User: The target is the response regulator receiver protein from Spirochaeta thermophila.

Target sequence: MRVLVVEDEFLSREKLSAFFSRYGAVDSAPSGQKARVLFERAIEEGLPYDCISVDLHLPDEDGLSLLASFIRREQEIGGGWFSKKLVISGDTQRNVVESAVRTGCDAYIAKPIRFKVLEERMRLIFR

Starting minibinder sequence: MSEEEERRAIERFARELKADRGEDPSEITEEEVEKVKEQLRLIRKVLNGDDSEEILDEADNVFD

Structure prediction before any mutation:
């Protein structure tokens, strides 16, 4: 399994990377711009990410916009391949959660990040 | 990441915790810094393959 973690906050990025390293190879990006470079590079290599974790609040762009662009790109490639998408956020307002689900996330996970919650979500989305 | 960048990230995270508690974030205690360091040590243990249920649970509860 290949995982991309998009998170600008150091401790959160380390915690997510440590968690996902139990599932496979992990790349991390501190910004949307870096995430886009890694995403396209993985496609060019023929080894696209199986799972992408995106924080909604990134320093350079809205995380939902980033997620939407990945979904659009996967649709353009075709072949029925789609990575699983987790949204990580400190925002628990209903309209924000609904927007993330409408955009196409497979799980919405509230901060503070907990390994047990992440583990349960991975079981559900990777049955 | 350099040691300086890591220390600044540790201090920034400690300030956010104080603000969440309604405390003055301009004064960071040594106890608060040590809790963040402990969280980081546990996270790094998991990264290095020491991911027993006890370690995962301990990492989740450092700030409880």
């Amino acid at each position: 399994m290949r995982v991309l973690v998009v998170e600008d906050e150091f401790l959160s990025r380390e915690k997510l990377s440590a968690f996902f390293s139990r599932y496979g190879a992990v790349d991390s990006a501190p910004s949307g711009q870096k995430a886009r470079v890694l995403f396209e590079r993985a496609i060019e290599e023929g080894l696209p990410y199986d799972c992408i974790s995106v924080d909604l609040h990134l320093p350079d762009e809205d995380g939902l916009s980033l997620l939407a662009s990945f979904i659009r790109r996967e649709q353009e490639i075709g072949g029925g391949w789609f990575s699983k998408k987790l949204v990580i956020s400190g925002d628990t307002q209903r309209n924000v959660v609904e927007s993330a689900v409408r955009t196409g996330c497979d799980a919405y996970i509230a901060k503070p990040i907990r390994f047990k919650v992440l583990e349960e979500r991975m079981r559900l989305i990777f049955r | 990441m350099s040691e300086e960048e890591e220390r600044r990230a540790i201090e920034r995270f400690a300030r956010e915790l104080k603000a969440d508690r309604g405390e003055d974030p301009s004064e960071i205690t040594e106890e608060e810094v040590e809790k963040v360091k402990e969280q980081l040590r546990l996270i790094r243990k998991v990264l290095n393959g020491d991911d027993s249920e006890e370690i995962l649970d301990e990492a989740d509860n450092v700030f409880d």

Reply: All structures here are modeled, and the binding effects estimated from them have not been tested by experiment.

User: What does D60Y, in the binder's third helix, do?

Reply: This variant is predicted to bind more weakly than the starting design, so D60 stays. The mutation trades a small acid for a large aromatic ring, but neither design can be placed reliably on the target, so contacts cannot explain the result.

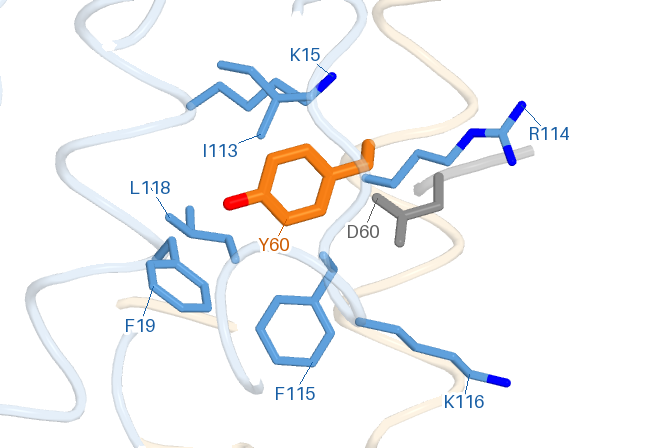
Binder mutation D60Y, with the old side chain in gray, the new one in orange and target residues, including K15, F115 and K116, in blue. Here and below, any dashes link polar atoms that lie close in one sampled model; the text goes by what most predictions agree on, which may be fewer bonds.

User: What about I43L, in the second helix?

Reply: Predicted affinity is lower than for the starting design, and I43 stays. Leucine keeps the size and hydrophobicity of isoleucine while moving its branch point. Shape may therefore matter here, though both binding modes are too uncertain to show how.

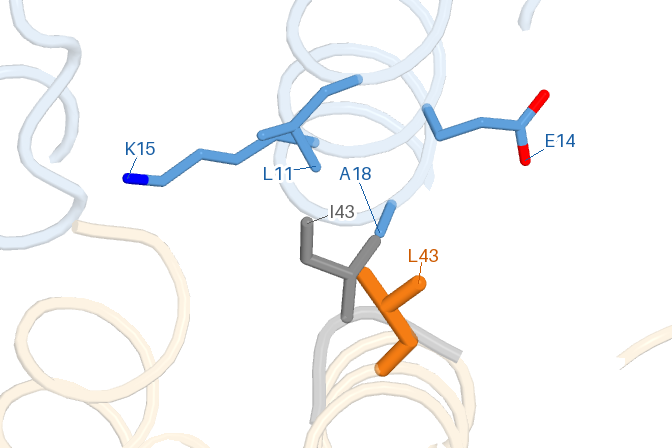
Binder mutation I43L with target L11, E14, K15 and A18.

User: And the reverse swap in the third helix, L56I?

Reply: It is predicted to bind more tightly and becomes the best design so far. Where the starting design has no dependable placement, this one settles on the target, with binder I56 against target F115 and K116. Isoleucine plausibly suits the aromatic ring and the hydrocarbon stem of the lysine.

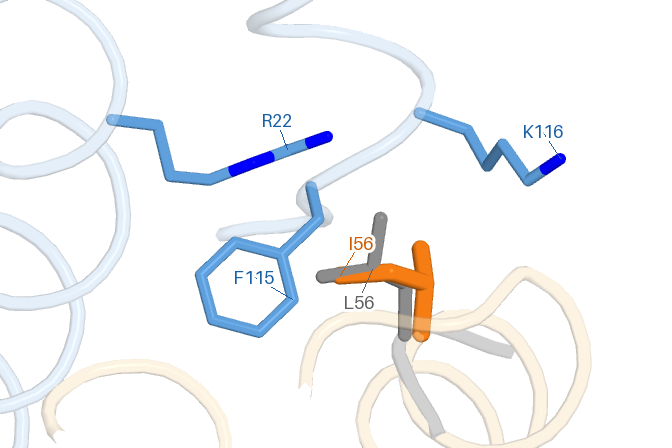
Binder mutation L56I with target R22, F115 and K116.

User: Building on L56I, how does V36S in the second helix fare?

Reply: Predicted affinity is much lower, so V36 stays. The valine rests against target L11, whereas the serine variant has no reliable binding mode. A small hydroxyl side chain is probably a poor replacement beside a hydrophobic leucine.

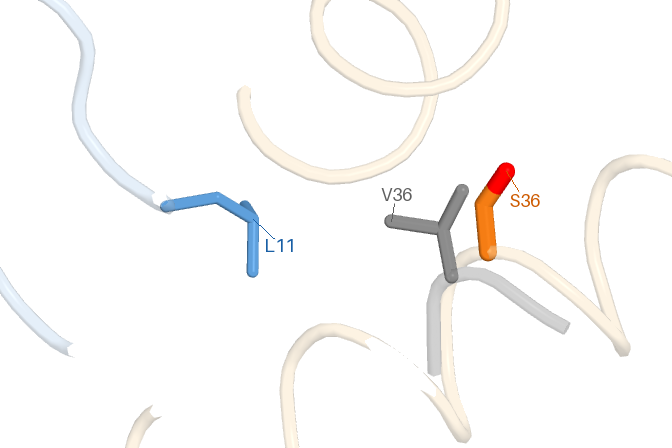
Binder mutation V36S, overlaid on the earlier design's pose, with target L11.

User: What if that position takes a charge, with V36D?

Reply: This variant is also predicted to bind far more weakly than the best design so far. The valine that meets target L11 is gone, and the binder's placement becomes uncertain. Together, serine and aspartate suggest that polar groups are costly here, perhaps because they must shed water without gaining a partner.

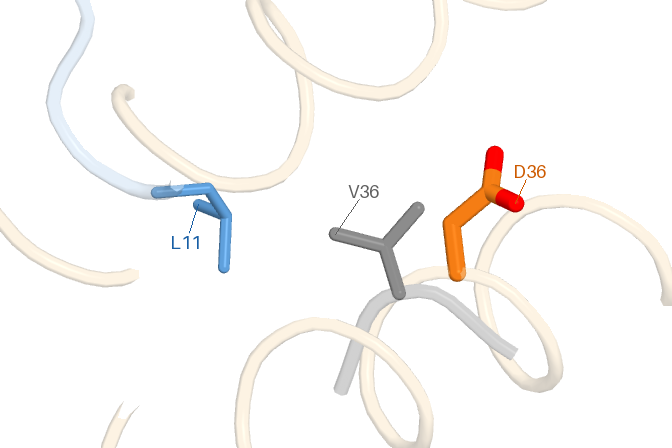
Binder mutation V36D, superposed on the earlier design's pose, with target L11.

User: How about D57E, in the third helix?

Reply: Predicted affinity is far lower, and D57 is kept. The aspartate forms a salt bridge with target K116. Glutamate has the same charge, yet the model no longer finds a convincing complex. Its extra methylene may put that charge in an unsuitable place, although this hardly explains so large a loss.

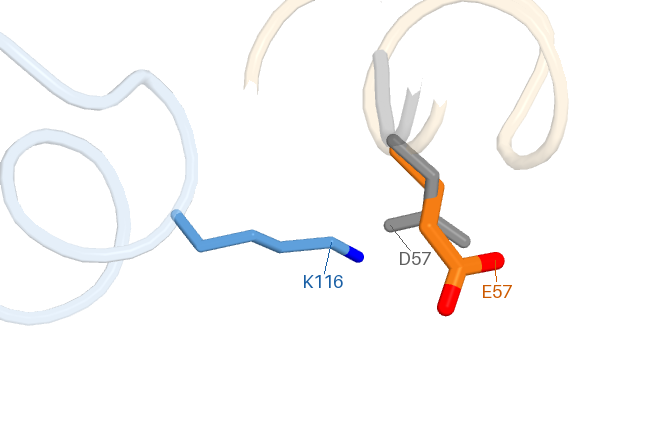
Binder mutation D57E with target K116.

User: What happens with M1Y, at the binder's N-terminus?

Reply: The variant is predicted to bind much more weakly, so M1 stays. The methionine lies against target F10, and with tyrosine the binder has no clear position on the target. A flexible side chain may fit against that ring in a way a rigid one cannot.

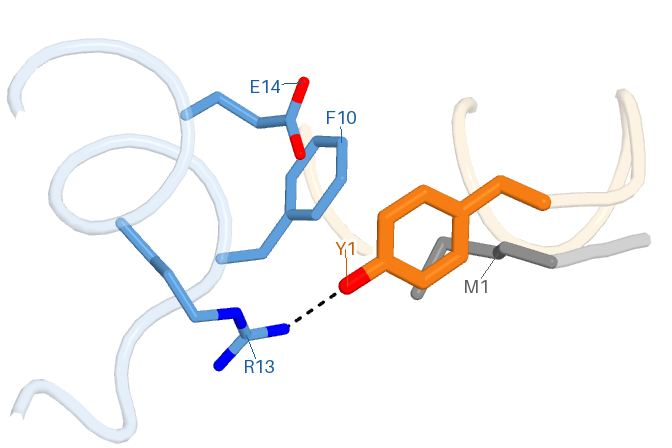
Binder mutation M1Y with target F10, R13 and E14.

User: Back in the second helix, what does I43A do?

Reply: It gives much lower predicted affinity and is set aside. Binder I43 sits against target E14 and K15, charged residues whose stems offer nonpolar surface. Alanine probably covers too little of it, and the modeled complex becomes unreliable.

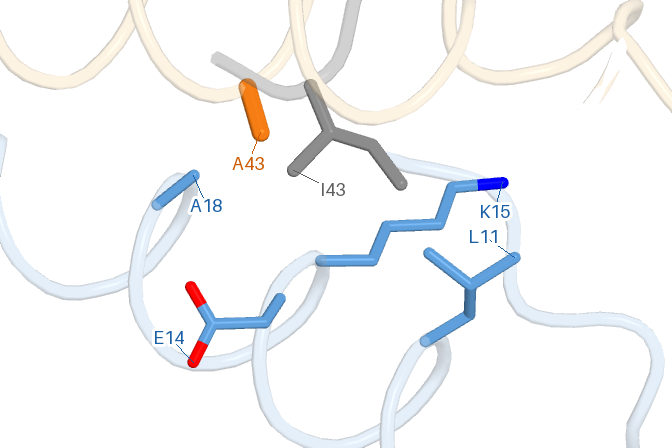
Binder mutation I43A with target L11, E14, K15 and A18.

User: And D51Y, in the loop between the second and third helices?

Reply: Predicted affinity is lower, so D51 stays. The aspartate makes a salt bridge with target R22. Tyrosine instead leans on R22 and hydrogen bonds to its backbone. In this design, those contacts apparently do not make up for the charge pair.

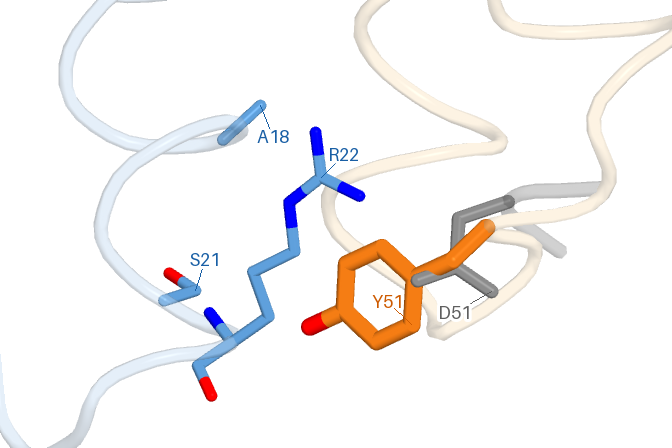
Binder mutation D51Y with target A18, S21 and R22.

User: What does Q39W do in the second helix?

Reply: This variant is predicted to bind far more weakly and is dropped. Binder Q39 only grazes target L11 and K15, and with tryptophan no trustworthy binding mode remains. The double ring may be too bulky, since a light contact need not mean there is room to fill.

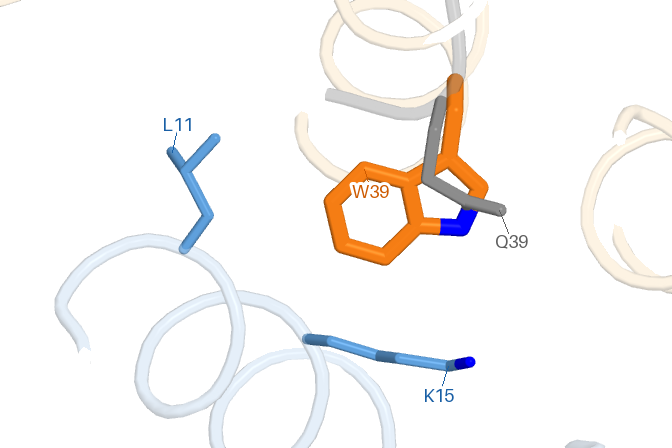
Binder mutation Q39W with target L11 and K15.

User: How does M1F fare at the N-terminus?

Reply: Predicted affinity is much lower than for the best design so far. Replacing the methionine that touches target F10 again leaves the binder's placement in doubt. Phenylalanine lacks tyrosine's hydroxyl, so the likelier cause in both is the ring itself or the loss of methionine's flexibility.

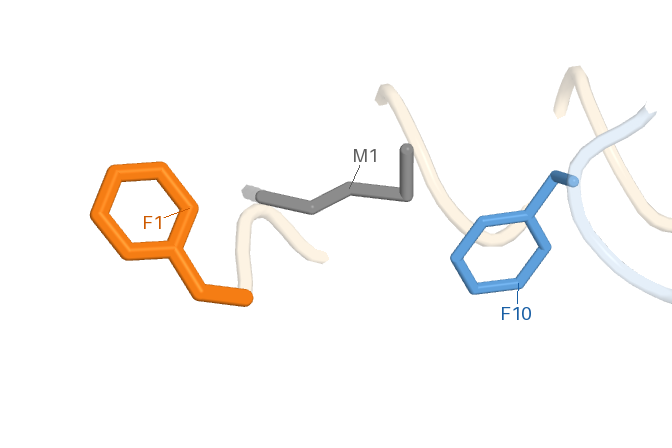
Binder mutation M1F with target F10.

User: What about E53D, in the third helix?

Reply: It is predicted to bind more weakly, and E53 stays. The glutamate forms a salt bridge with target K116, while aspartate keeps no consistent contact, presumably because it is too short. Elsewhere, binder E16 comes close to target E9, bringing two negative charges together.

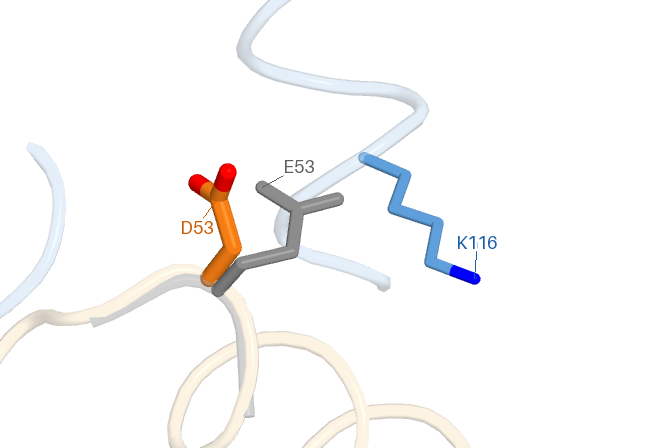
Binder mutation E53D with target K116.

User: And I43T, in the second helix?

Reply: Predicted affinity is lower, so I43 remains. Threonine still meets target E14 and K15, but binder V36 loses target L11, binder L40 loses target F10, and binder D60 loses its salt bridge to target K15. Binder E16 also approaches target E9. Taken with leucine and alanine, this suggests that isoleucine's shape and nonpolar bulk help seat the wider interface.

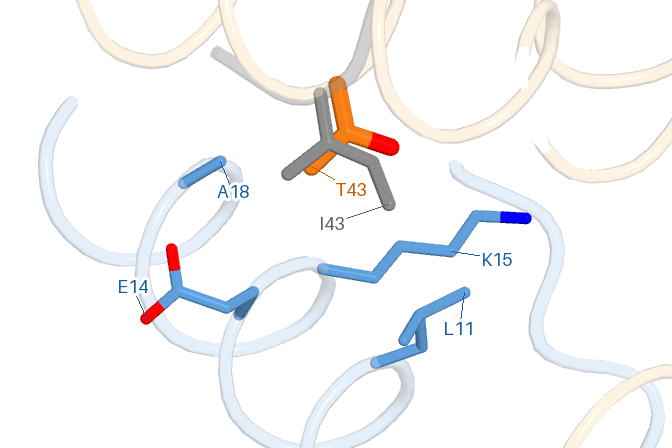
Binder mutation I43T with target L11, E14, K15 and A18.

User: One turn along that helix, what does L47K do?

Reply: Predicted affinity is higher, and L47K joins L56I in the best design so far. Lysine lies against target A18 just as leucine does, probably through its long stem. The only new contact puts binder E16 near the like charge of target E9, so the contacts do not explain the gain.

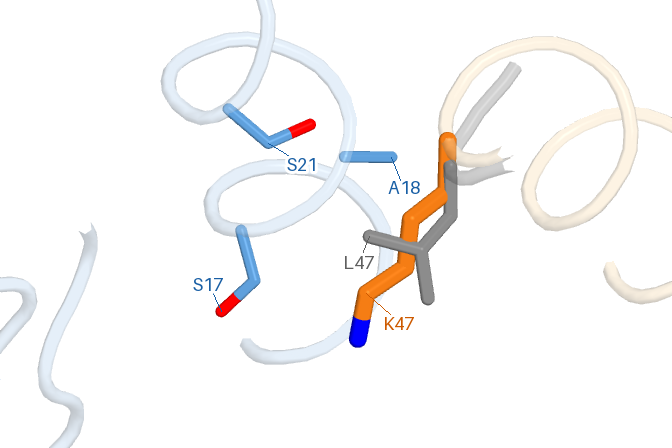
Binder mutation L47K with target S17, A18 and S21.

User: What happens when F13L in the first helix is combined with V36F and I43L in the second?

Reply: The combination is predicted to bind much more weakly, and none of it is kept. Binder F13 touches target E9 and L11, while leucine there retains only L11. Binder F36 loses the valine's contact with target L11, and binder L43 adds target A18 to E14 and K15.

Elsewhere, binder K47 reaches target S17, binder F63 reaches target L11, and binder E16 moves clear of target E9. However, binder D51 loses its salt bridge to target R22, and binder I56 parts from target K116. The loss cannot be assigned to any one mutation.

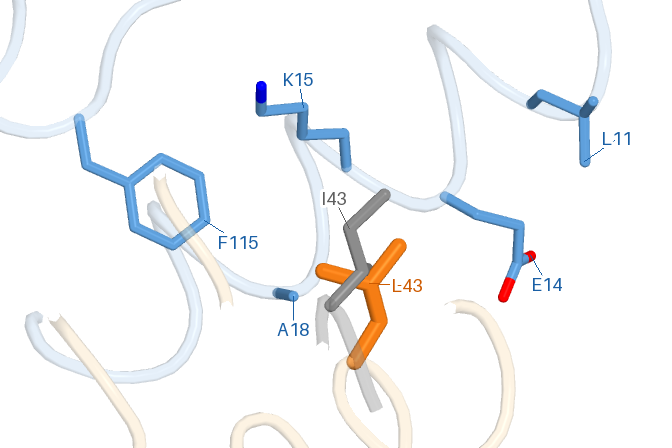
Binder mutation I43L with target L11, E14, K15, A18 and F115.

User: How about E16M, in the first helix?

Reply: This variant is predicted to bind more tightly, so E16M is carried forward with L47K and L56I. The glutamate sits near target E9, whereas the neutral methionine only brushes it. The gain probably comes from relieving charge repulsion more than from new packing.

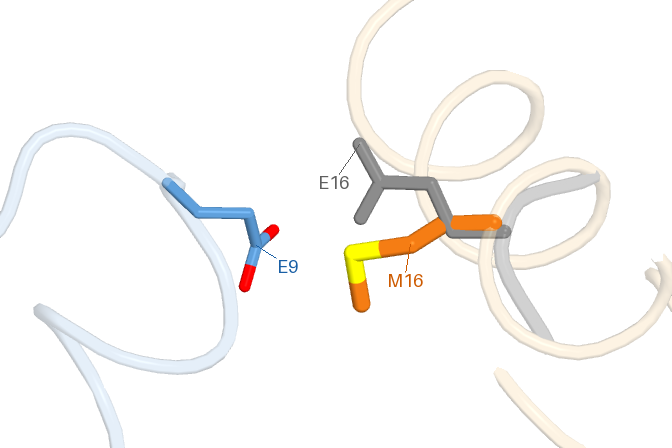
Binder mutation E16M with target E9.

User: What does the loop mutation D51Y do in this background?

Reply: Predicted affinity is essentially unchanged, and the best design so far keeps D51. Tyrosine again replaces the salt bridge to target R22 with packing, now without the backbone hydrogen bond. The same mutation is unfavorable before L47K and E16M, so its cost seems to depend on the rest of the binder.

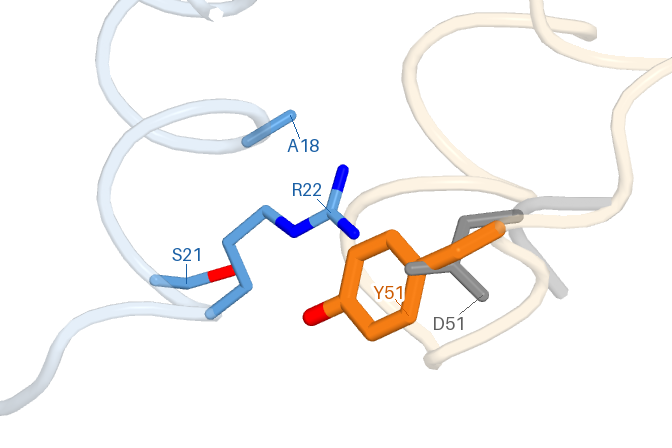
Binder mutation D51Y with target A18, S21 and R22.

User: What about F13Y, Q39L and I56M together, one in each helix?

Reply: Predicted affinity is higher, making this the best design so far. Binder Y13 keeps the ring's contacts with target E9 and L11. Binder L39 skims target K15, without the glutamine's light touch on L11. Binder M56 retains target F115 and exchanges K116 for F19 and R22.

Binder M16, L17 and D20 now all rest on target P112. Meanwhile, binder V36 leaves target L11, binder D57 loses its salt bridge to target K116, and binder D60 loses a backbone hydrogen bond with target R114. The added packing may outweigh these losses, but no single mutation can take the credit.

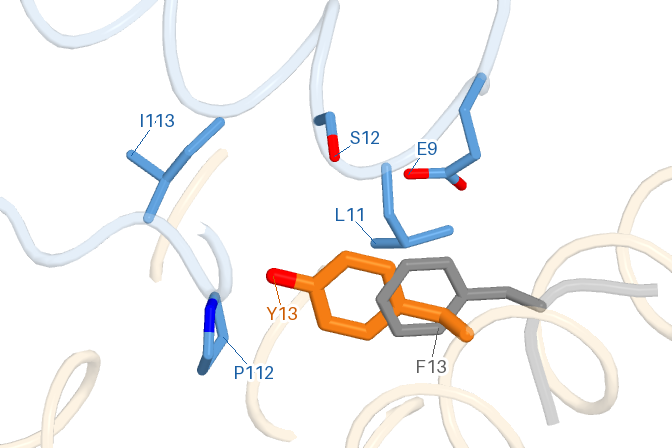
Binder mutation F13Y with target E9, L11, S12, P112 and I113.

User: Which design comes out best overall?

Reply: That last variant, which is predicted to bind far more tightly than the start and has a confidently modeled interface. Relative to the starting sequence, it carries F13Y, E16M, Q39L, L47K and L56M.

Final sequence: MSEEEERRAIERYARMLKADRGEDPSEITEEEVEKVKELLRLIRKVKNGDDSEEIMDEADNVFD

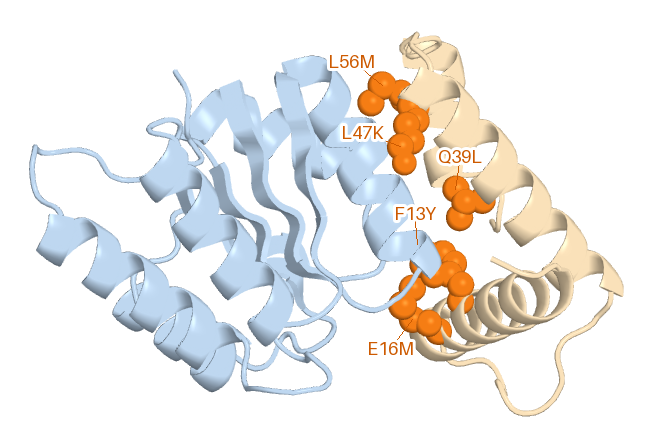
The final complex, with the target in pale blue, the binder in pale orange and the side chains that differ from the start as orange spheres.

User: What does this target want from a binder?

Reply: The predictions favor broad, mostly nonpolar packing supported by complementary charges. Binder M1, A9 and L40 cover target F10, binder Y13 and L40 meet target L11, and binder M16, L17 and D20 gather at target P112. Binder I43 lies against target E14 and K15. Binder V46, M56 and A59 surround target F115, with the methionine also reaching F19 and R22.

Salt bridges join binder K47 to target E14, binder D51 to target R22, and binder D60 to target K15. D60 also hydrogen bonds to the backbone of target F115 and K116.

On the binder, the models favor methionine over aromatic rings at position 1, isoleucine at 43, a neutral residue at 16 and lysine at 47. They also prefer glutamate at 53 and aspartate at 57, where swapping one acid for the other lowers predicted affinity, although neither is among the final contacts. They argue against polar residues at 36, tryptophan at 39, smaller side chains at 43 and a negative charge beside target E9.